# Minibinder design against a BON domain-containing protein

The target was a BON domain-containing protein from a Chloroflexota bacterium.

Target sequence: MGAAEFYEIKLVGNLDPNWSEWFDKMYLTNEENNITVLRGQVKDQAALHSIFVKIHDLNLTILSVIRLEQNKAEE

Starting binder: SIDLASLSGEELAALLERRREIASMVEFAREGLEDFRRHPSVKSGRVLLWFIDTILENIEKEDSSLMDELARQAKEIRRESAKVMKKVMQ

Folding the sequences together gives this model.
């Protein structure tokens, strides 16, 4: 019922995969065209806000934020 | 602004897909405003306004009339967010 939602956030740039620990262990992959993708379950809106604060504090540019139901990380 | 009649089919498709991505961010901002109204604070308001400004920057980079409605919506959400922020800071 109140299951955590799966998110995909695209950012400008390539980040070291070790940064996944900084983003609450979201899965981090680097894609073509200098894009980093964060994927993972986010428990609630407070957790989502914390991720946005971290992105803001690192001066990273958000390209998109998508809420997915499940297992959309492969798409 | 980009003249839509001059775009190839591929260019138009890419622009429409980008519009869908930005529309998703506008929906997140709308949800953020609802939460901000229920739980107002200076910190949450600053993050919300920053996120809305990020949306507007993404729209500006596209420089296309296809984004005009999304720009209008983002600006409306920004105005409402600023009203709540003004009360929080009084």
């Amino acid at each position: 019922m109140g299951a955590a939602e799966f998110y995909e956030i695209k950012l400008v740039g390539n980040l070291d995969p070790n940064w996944s620990e900084w983003f609450d262990k979201m899965y981090l992959t680097n894609e073509e065209n200098n894009i980093t993708v964060l994927r993972g379950q986010v428990k609630d809106q407070a957790a989502l806000h914390s991720i946005f604060v971290k992105i803001h504090d690192l001066n990273l540019t958000i390209l998109s934020v998508i809420r997915l139901e499940q297992n959309k990380a492969e798409e | 602004s980009i003249d839509l009649a001059s775009l190839s089919g591929e260019e138009l498709a890419a622009l429409l897909e980008r519009r869908r991505e930005i529309a998703s961010m506008v929906e997140f901002a709308r949800e953020g405003l609802e939460d901000f109204r229920r739980h107002p604070s200076v910190k949450s308001g600053r993050v919300l306004l920053w996120f809305i400004d990020t949306i507007l920057e993404n729209i500006e980079k596209e420089d296309s009339s296809l984004m005009d409605e999304l720009a209008r919506q983002a600006k409306e959400i920004r105005r409402e967010s600023a009203k709540v922020m003004k009360k929080v800071m009084q």

All structures and outcomes here were computed, and none was confirmed by experiment.

## Round 1: M25W and E31A

With M25W and E31A, both in binder helix 1, predicted affinity fell, so the starting design remained the current lead. M25 had rested against target strand residues S64 and V65, and E31 had formed a salt bridge with target R67. The variant could not be placed reliably. Tryptophan may have crowded the strand, and alanine could not pair with arginine.

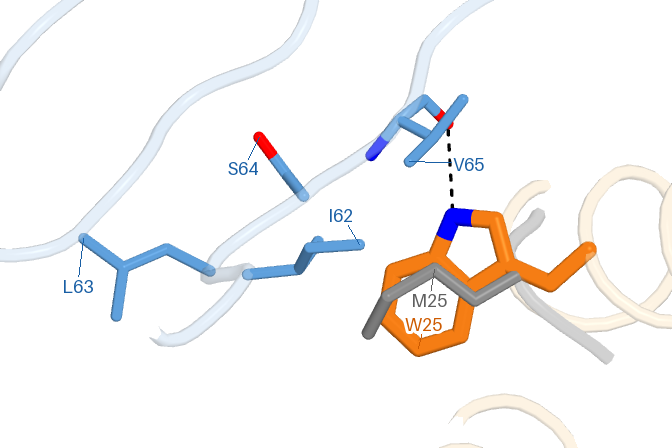
Binder edit M25W beside target I62, L63, S64 and V65, with the old side chain gray, the new one orange and target residues blue. Dashes in these pictures mark polar contacts in a single prediction; the description keeps to bonds found in a majority of the models.

## Round 2: F28N and N58M

F28N in helix 1 and N58M in helix 2 together lowered predicted affinity. F28 had packed against target Y7, L48, V65, I66 and R67, while N58 had hydrogen-bonded to the backbone of target I62. The new contacts were uncertain, but asparagine probably suited that largely nonpolar patch poorly, and methionine lacked an amide for the hydrogen bond.

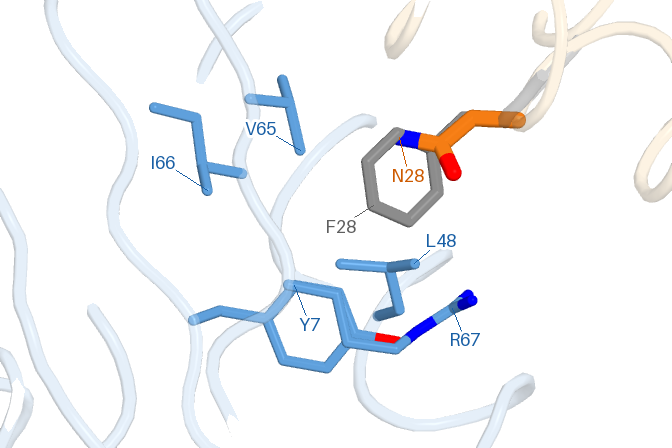
Binder edit F28N, overlaid on the earlier design's pose, with target Y7, L48, V65, I66 and R67.

## Round 3: E62L

E62L in helix 2 left predicted affinity about the same and was not kept. Binder E62 had made no consistent contact with the target, which may explain why its charge seemed dispensable. How the leucine variant sat on the target was unresolved.

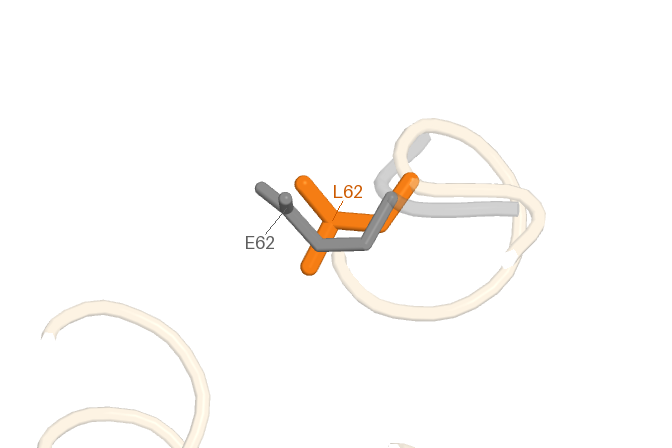
Binder edit E62L, with no target residue near enough to draw.

## Round 4: R18E and V47P

With R18E in helix 1 and V47P in helix 2, predicted affinity fell. R18 had hydrogen-bonded to the backbone of target L63, and V47 had lain against H49 and V53 on the target helix. No dependable arrangement emerged for the variant. Glutamate could not replace arginine as a hydrogen-bond donor, and proline tends to disrupt helices, so either edit could have been responsible.

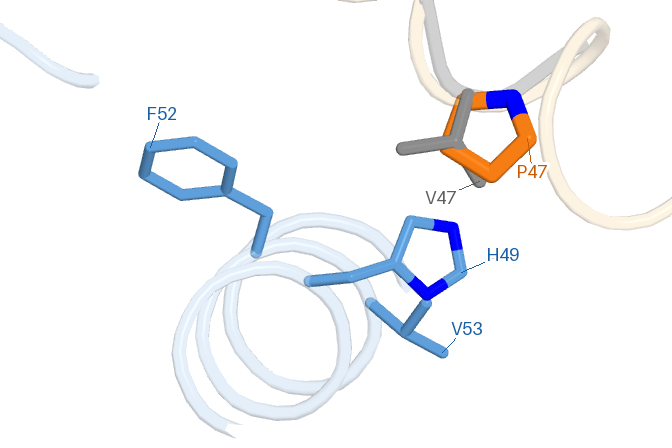
Binder edit V47P, overlaid on the earlier design's pose, with target H49, F52 and V53.

## Round 5: S24R and W50M

Pairing S24R in helix 1 with W50M in helix 2 reduced predicted affinity. S24 had hydrogen-bonded to the backbone of target V65, and W50 had covered target F52, H56 and I62. The variant's placement was doubtful. Arginine may have been too long for the serine's site, and methionine offered less packing surface than the broad indole ring.

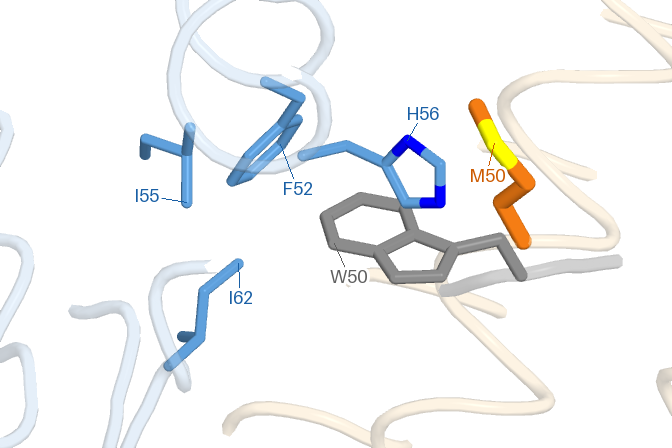
Binder edit W50M with target F52, I55, H56 and I62.

## Round 6: R18K and F51I

After R18K in helix 1 and F51I in helix 2, predicted affinity dropped. R18 had bonded to the target's L63 backbone, and F51 had nestled among target F52, I62 and V65. Neither replacement's contacts could be established. Keeping a positive charge and a hydrophobic side chain was not enough, perhaps because arginine's reach or phenylalanine's flat ring mattered.

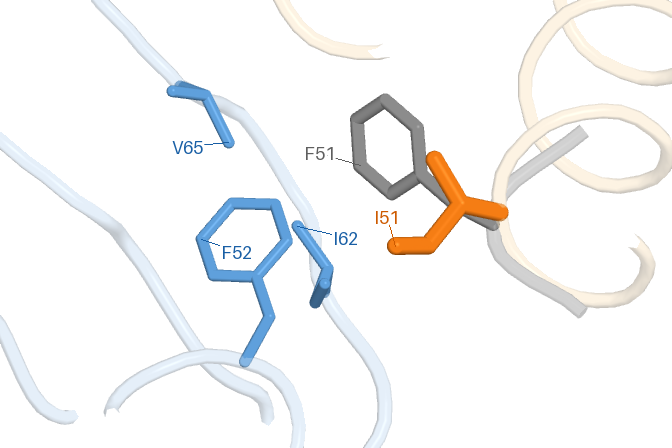
Binder edit F51I with target F52, I62 and V65.

## Round 7: E21I and S24L

The helix 1 edits E21I and S24L brought a fall in predicted affinity. E21 had leaned on target S64, next to the hydrogen bond from binder S24 to the target's V65 backbone. The modelled complex was unreliable, but branched nonpolar side chains plausibly made poor partners for the strand's polar backbone groups.

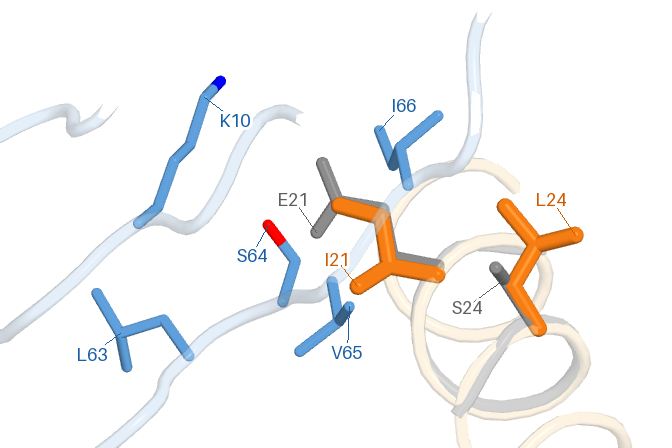
Binder edits E21I and S24L, overlaid on the earlier design's pose, with target K10, L63, S64, V65 and I66.

## Round 8: E21Y

On its own, E21Y lowered predicted affinity. The glutamate had packed against target S64, whereas the tyrosine's position could not be trusted. This single edit showed that binder position 21 was sensitive, though not whether the cost came from the lost charge or the added ring.

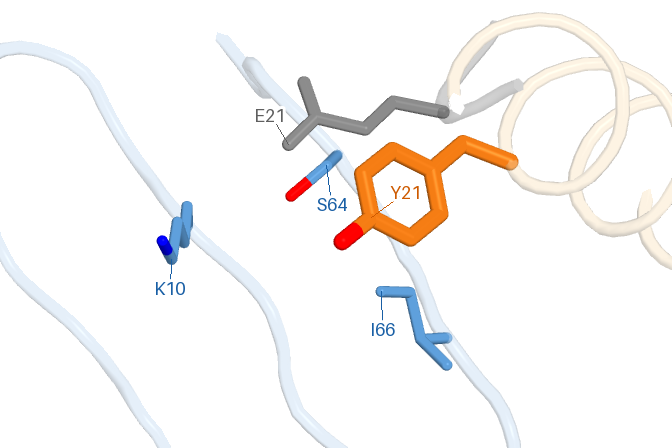
Binder edit E21Y with target K10, S64 and I66.

## Round 9: M25Q and E31F

When M25Q and E31F were combined in helix 1, predicted affinity fell. The variant's contacts remained undetermined. Glutamine put a polar group where M25 had met target S64 and V65, and phenylalanine could not keep the salt bridge to target R67. Losing that bridge was a possible cause shared with round 1, but both rounds also changed binder position 25.

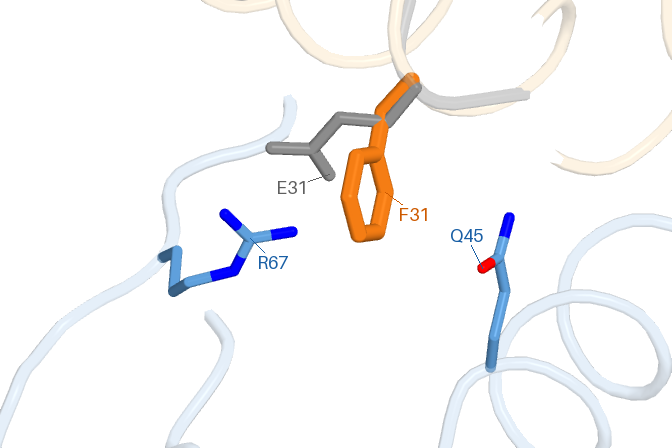
Binder edit E31F, overlaid on the earlier design's pose, with target Q45 and R67.

## Round 10: D35H

With D35H in helix 1, predicted affinity held roughly steady, and the edit was set aside. D35 had only grazed target Q45, so there was probably little to lose. The prediction was too uncertain to say what the histidine touched.

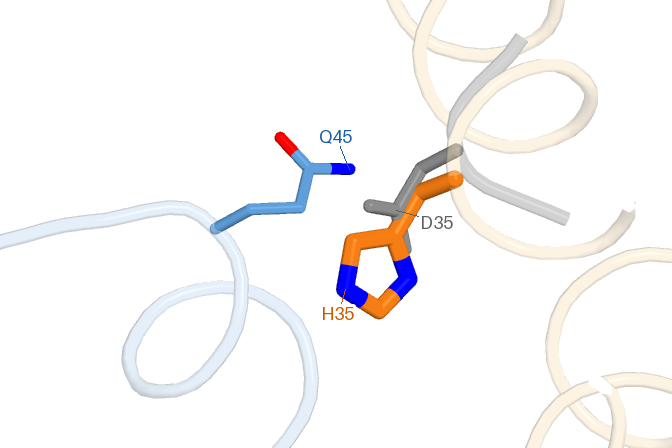
Binder edit D35H with target Q45.

## Round 11: S24A and E31S

S24A and E31S, both in helix 1, sent predicted affinity down. Alanine lacked the hydroxyl of S24, which had bonded to the target's V65 backbone, and serine lacked the charge that E31 had offered target R67. No clear binding geometry emerged. Since both side chains shrank, lost polar interactions seemed a likelier cause than crowding.

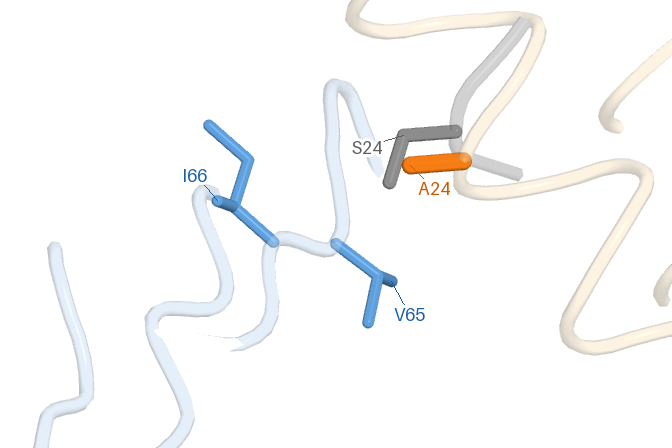
Binder edit S24A with target V65 and I66.

## Round 12: I2V

I2V, in the binder's N-terminal loop, made no appreciable difference to predicted affinity, and the starting design was still the current lead. Neither isoleucine nor valine held a contact with the target, consistent with a mild change outside the interface.

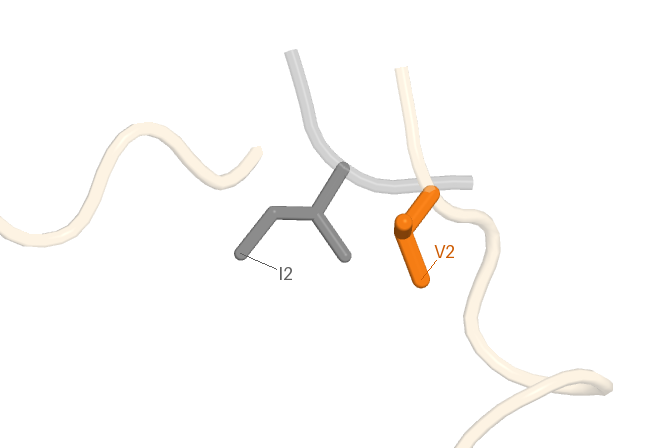
Binder edit I2V, with no target residue within drawing range.

## Round 13: D3P and F28I

With D3P in the N-terminal loop and F28I in helix 1, predicted affinity rose sharply, and this variant became the current lead. Binder position 3 had no stable target contact before or after. Where F28 had spread across target Y7, L48, V65, I66 and R67, I28 packed against just Y7 and V65. Elsewhere, binder K43 gained a contact with target H49.

A more compact hydrophobic side chain may have let the helices settle better while preserving the nonpolar character that asparagine had removed in round 2. Proline could also have contributed by stiffening the loop, and neither edit was tested alone.

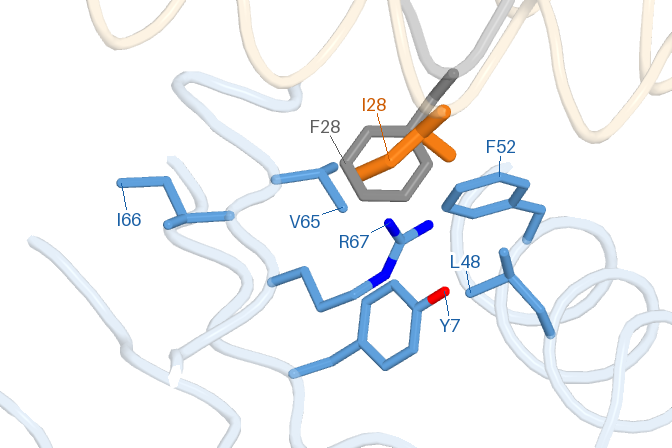
Binder edit F28I with target Y7, L48, F52, V65, I66 and R67.

## Round 14: L16E

L16E in helix 1 raised predicted affinity and joined D3P and F28I in the current lead. Neither leucine nor glutamate consistently touched the target, so the contacts did not explain the gain. A charged side chain may have suited this spot better if it faced solvent.

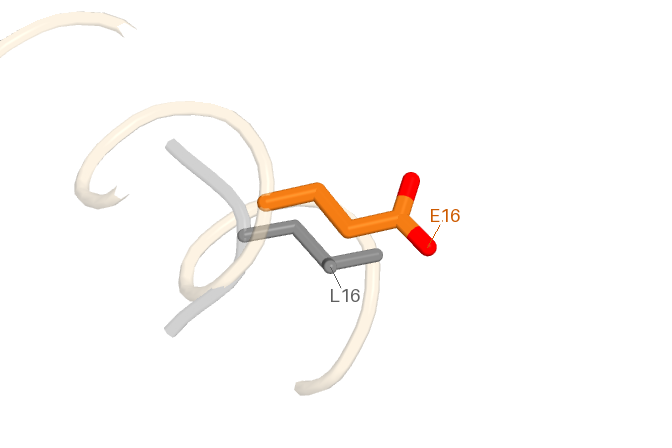
Binder edit L16E, with no target residue close enough to show.

## Round 15: E10K and T54S

When E10K in helix 1 was paired with T54S in helix 2, predicted affinity rose, and both edits were carried forward. Binder position 10 made no lasting target contact in either form. T54 had brushed target I62, while S54, a methyl group smaller, had no regular partner on the target. These contacts gave no clear reason for the rise.

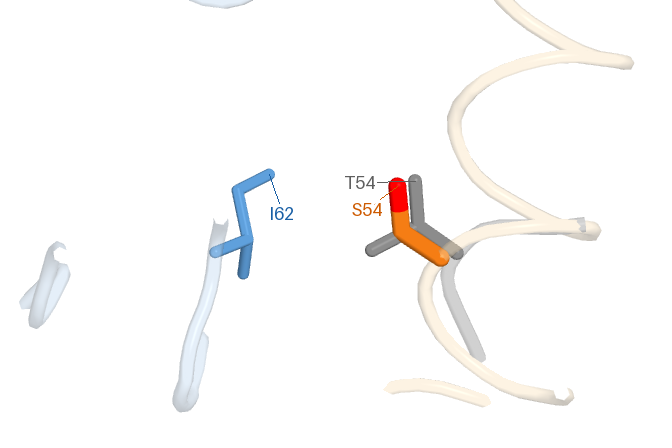
Binder edit T54S with target I62.

## Round 16: K10E and I77L

K10E in helix 1 and I77L in helix 3 left predicted affinity essentially level, so the current lead kept K10 and I77. Neither position engaged the target steadily before or after. Restoring glutamate at no evident cost hinted that T54S had mattered more in round 15, although I77L could have masked a loss.

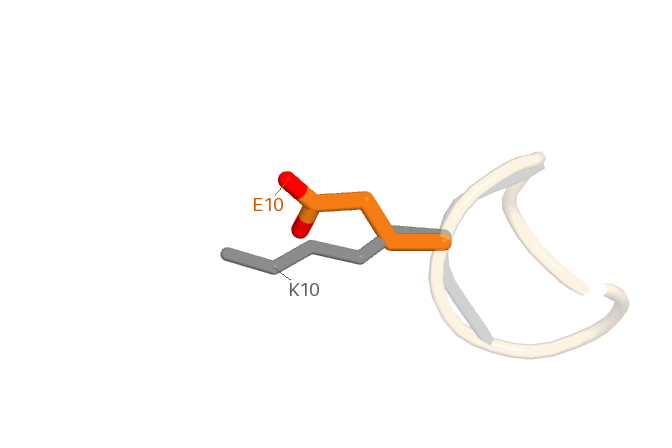
Binder edit K10E, with no target residue near enough to appear.

## Round 17: G32M

G32M in helix 1 changed predicted affinity little, and the edit was not adopted. Glycine had only skimmed target Q45, whereas methionine reached L48 and F52 on the target helix. The added hydrophobic packing brought no net benefit, possibly because confining a flexible side chain offset it.

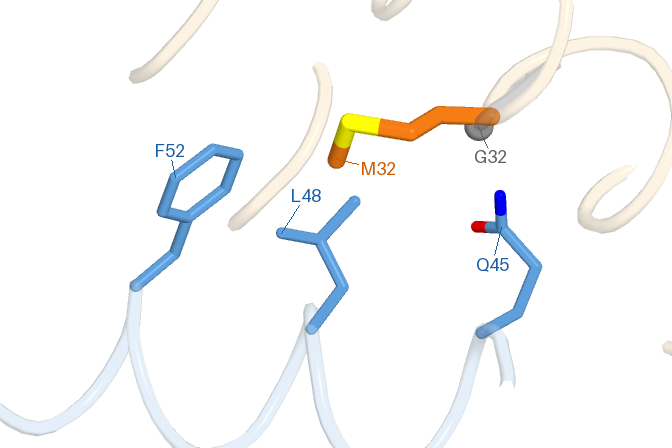
Binder edit G32M with target Q45, L48 and F52.

## Round 18: E31R

E31R in helix 1 made predicted affinity fall, and the current lead stood. E31 had formed a salt bridge with target R67. R31 instead paired with target E5, but it also lay against R67, bringing like charges together. Binder E21 lost its contact with target I66 as well. The new bridge apparently did not make up for the repulsion and the lost interactions.

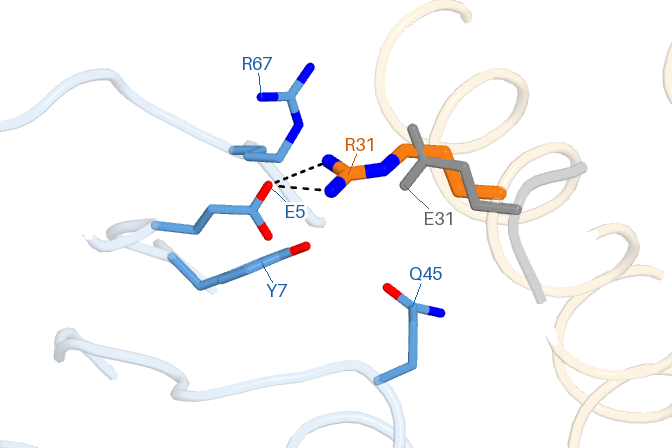
Binder edit E31R with target E5, Y7, Q45 and R67.

## The final design and what the target wanted

The best design came from round 15 and carried D3P, E10K, L16E, F28I and T54S. Its predicted affinity was far above that of the starting binder, and its interface was modelled with confidence.

Final binder: SIPLASLSGKELAALEERRREIASMVEIAREGLEDFRRHPSVKSGRVLLWFIDSILENIEKEDSSLMDELARQAKEIRRESAKVMKKVMQ

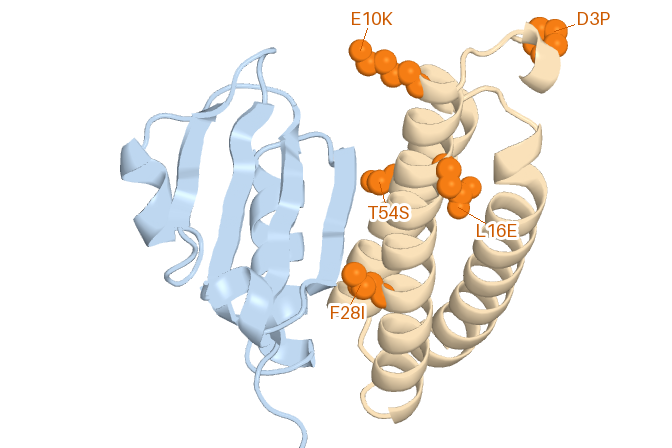
The whole final complex, with the target pale blue, the binder pale orange and side chains that differ from the start as orange spheres.

The predictions favored a hydrophobic center. Binder I28 packed against target Y7, F52 and V65, and a compact nonpolar residue was the best-supported choice there, although it arrived together with D3P. On helix 2, binder V47 met target H49, F52 and V53, while the aromatic W50 and F51 together covered target F52, I55, H56, I62 and V65. At the rim, binder D35, K43 and S44 touched target Q45, V53 and H49, respectively.

Along the target's strand and adjoining loop, the favored design kept hydrogen-bonding side chains: binder R18, S24 and N58 engaged the backbones of target L63, V65 and I62, respectively. The flexible binder residues E21 and M25 lay against that strand, and acidic E31 paired with target R67. Of these positions, only 21 and 31 were edited alone, so the individual roles of the others were less certain.

The predictions argued against arginine at binder position 31 and tyrosine at 21. With the caution due to paired edits, they also disfavored removing the hydrogen-bonding groups, making position 28 polar, replacing the aromatics at 50 and 51, or putting proline at 47. More contact did not by itself raise predicted affinity, while an edit outside the interface, L16E, did.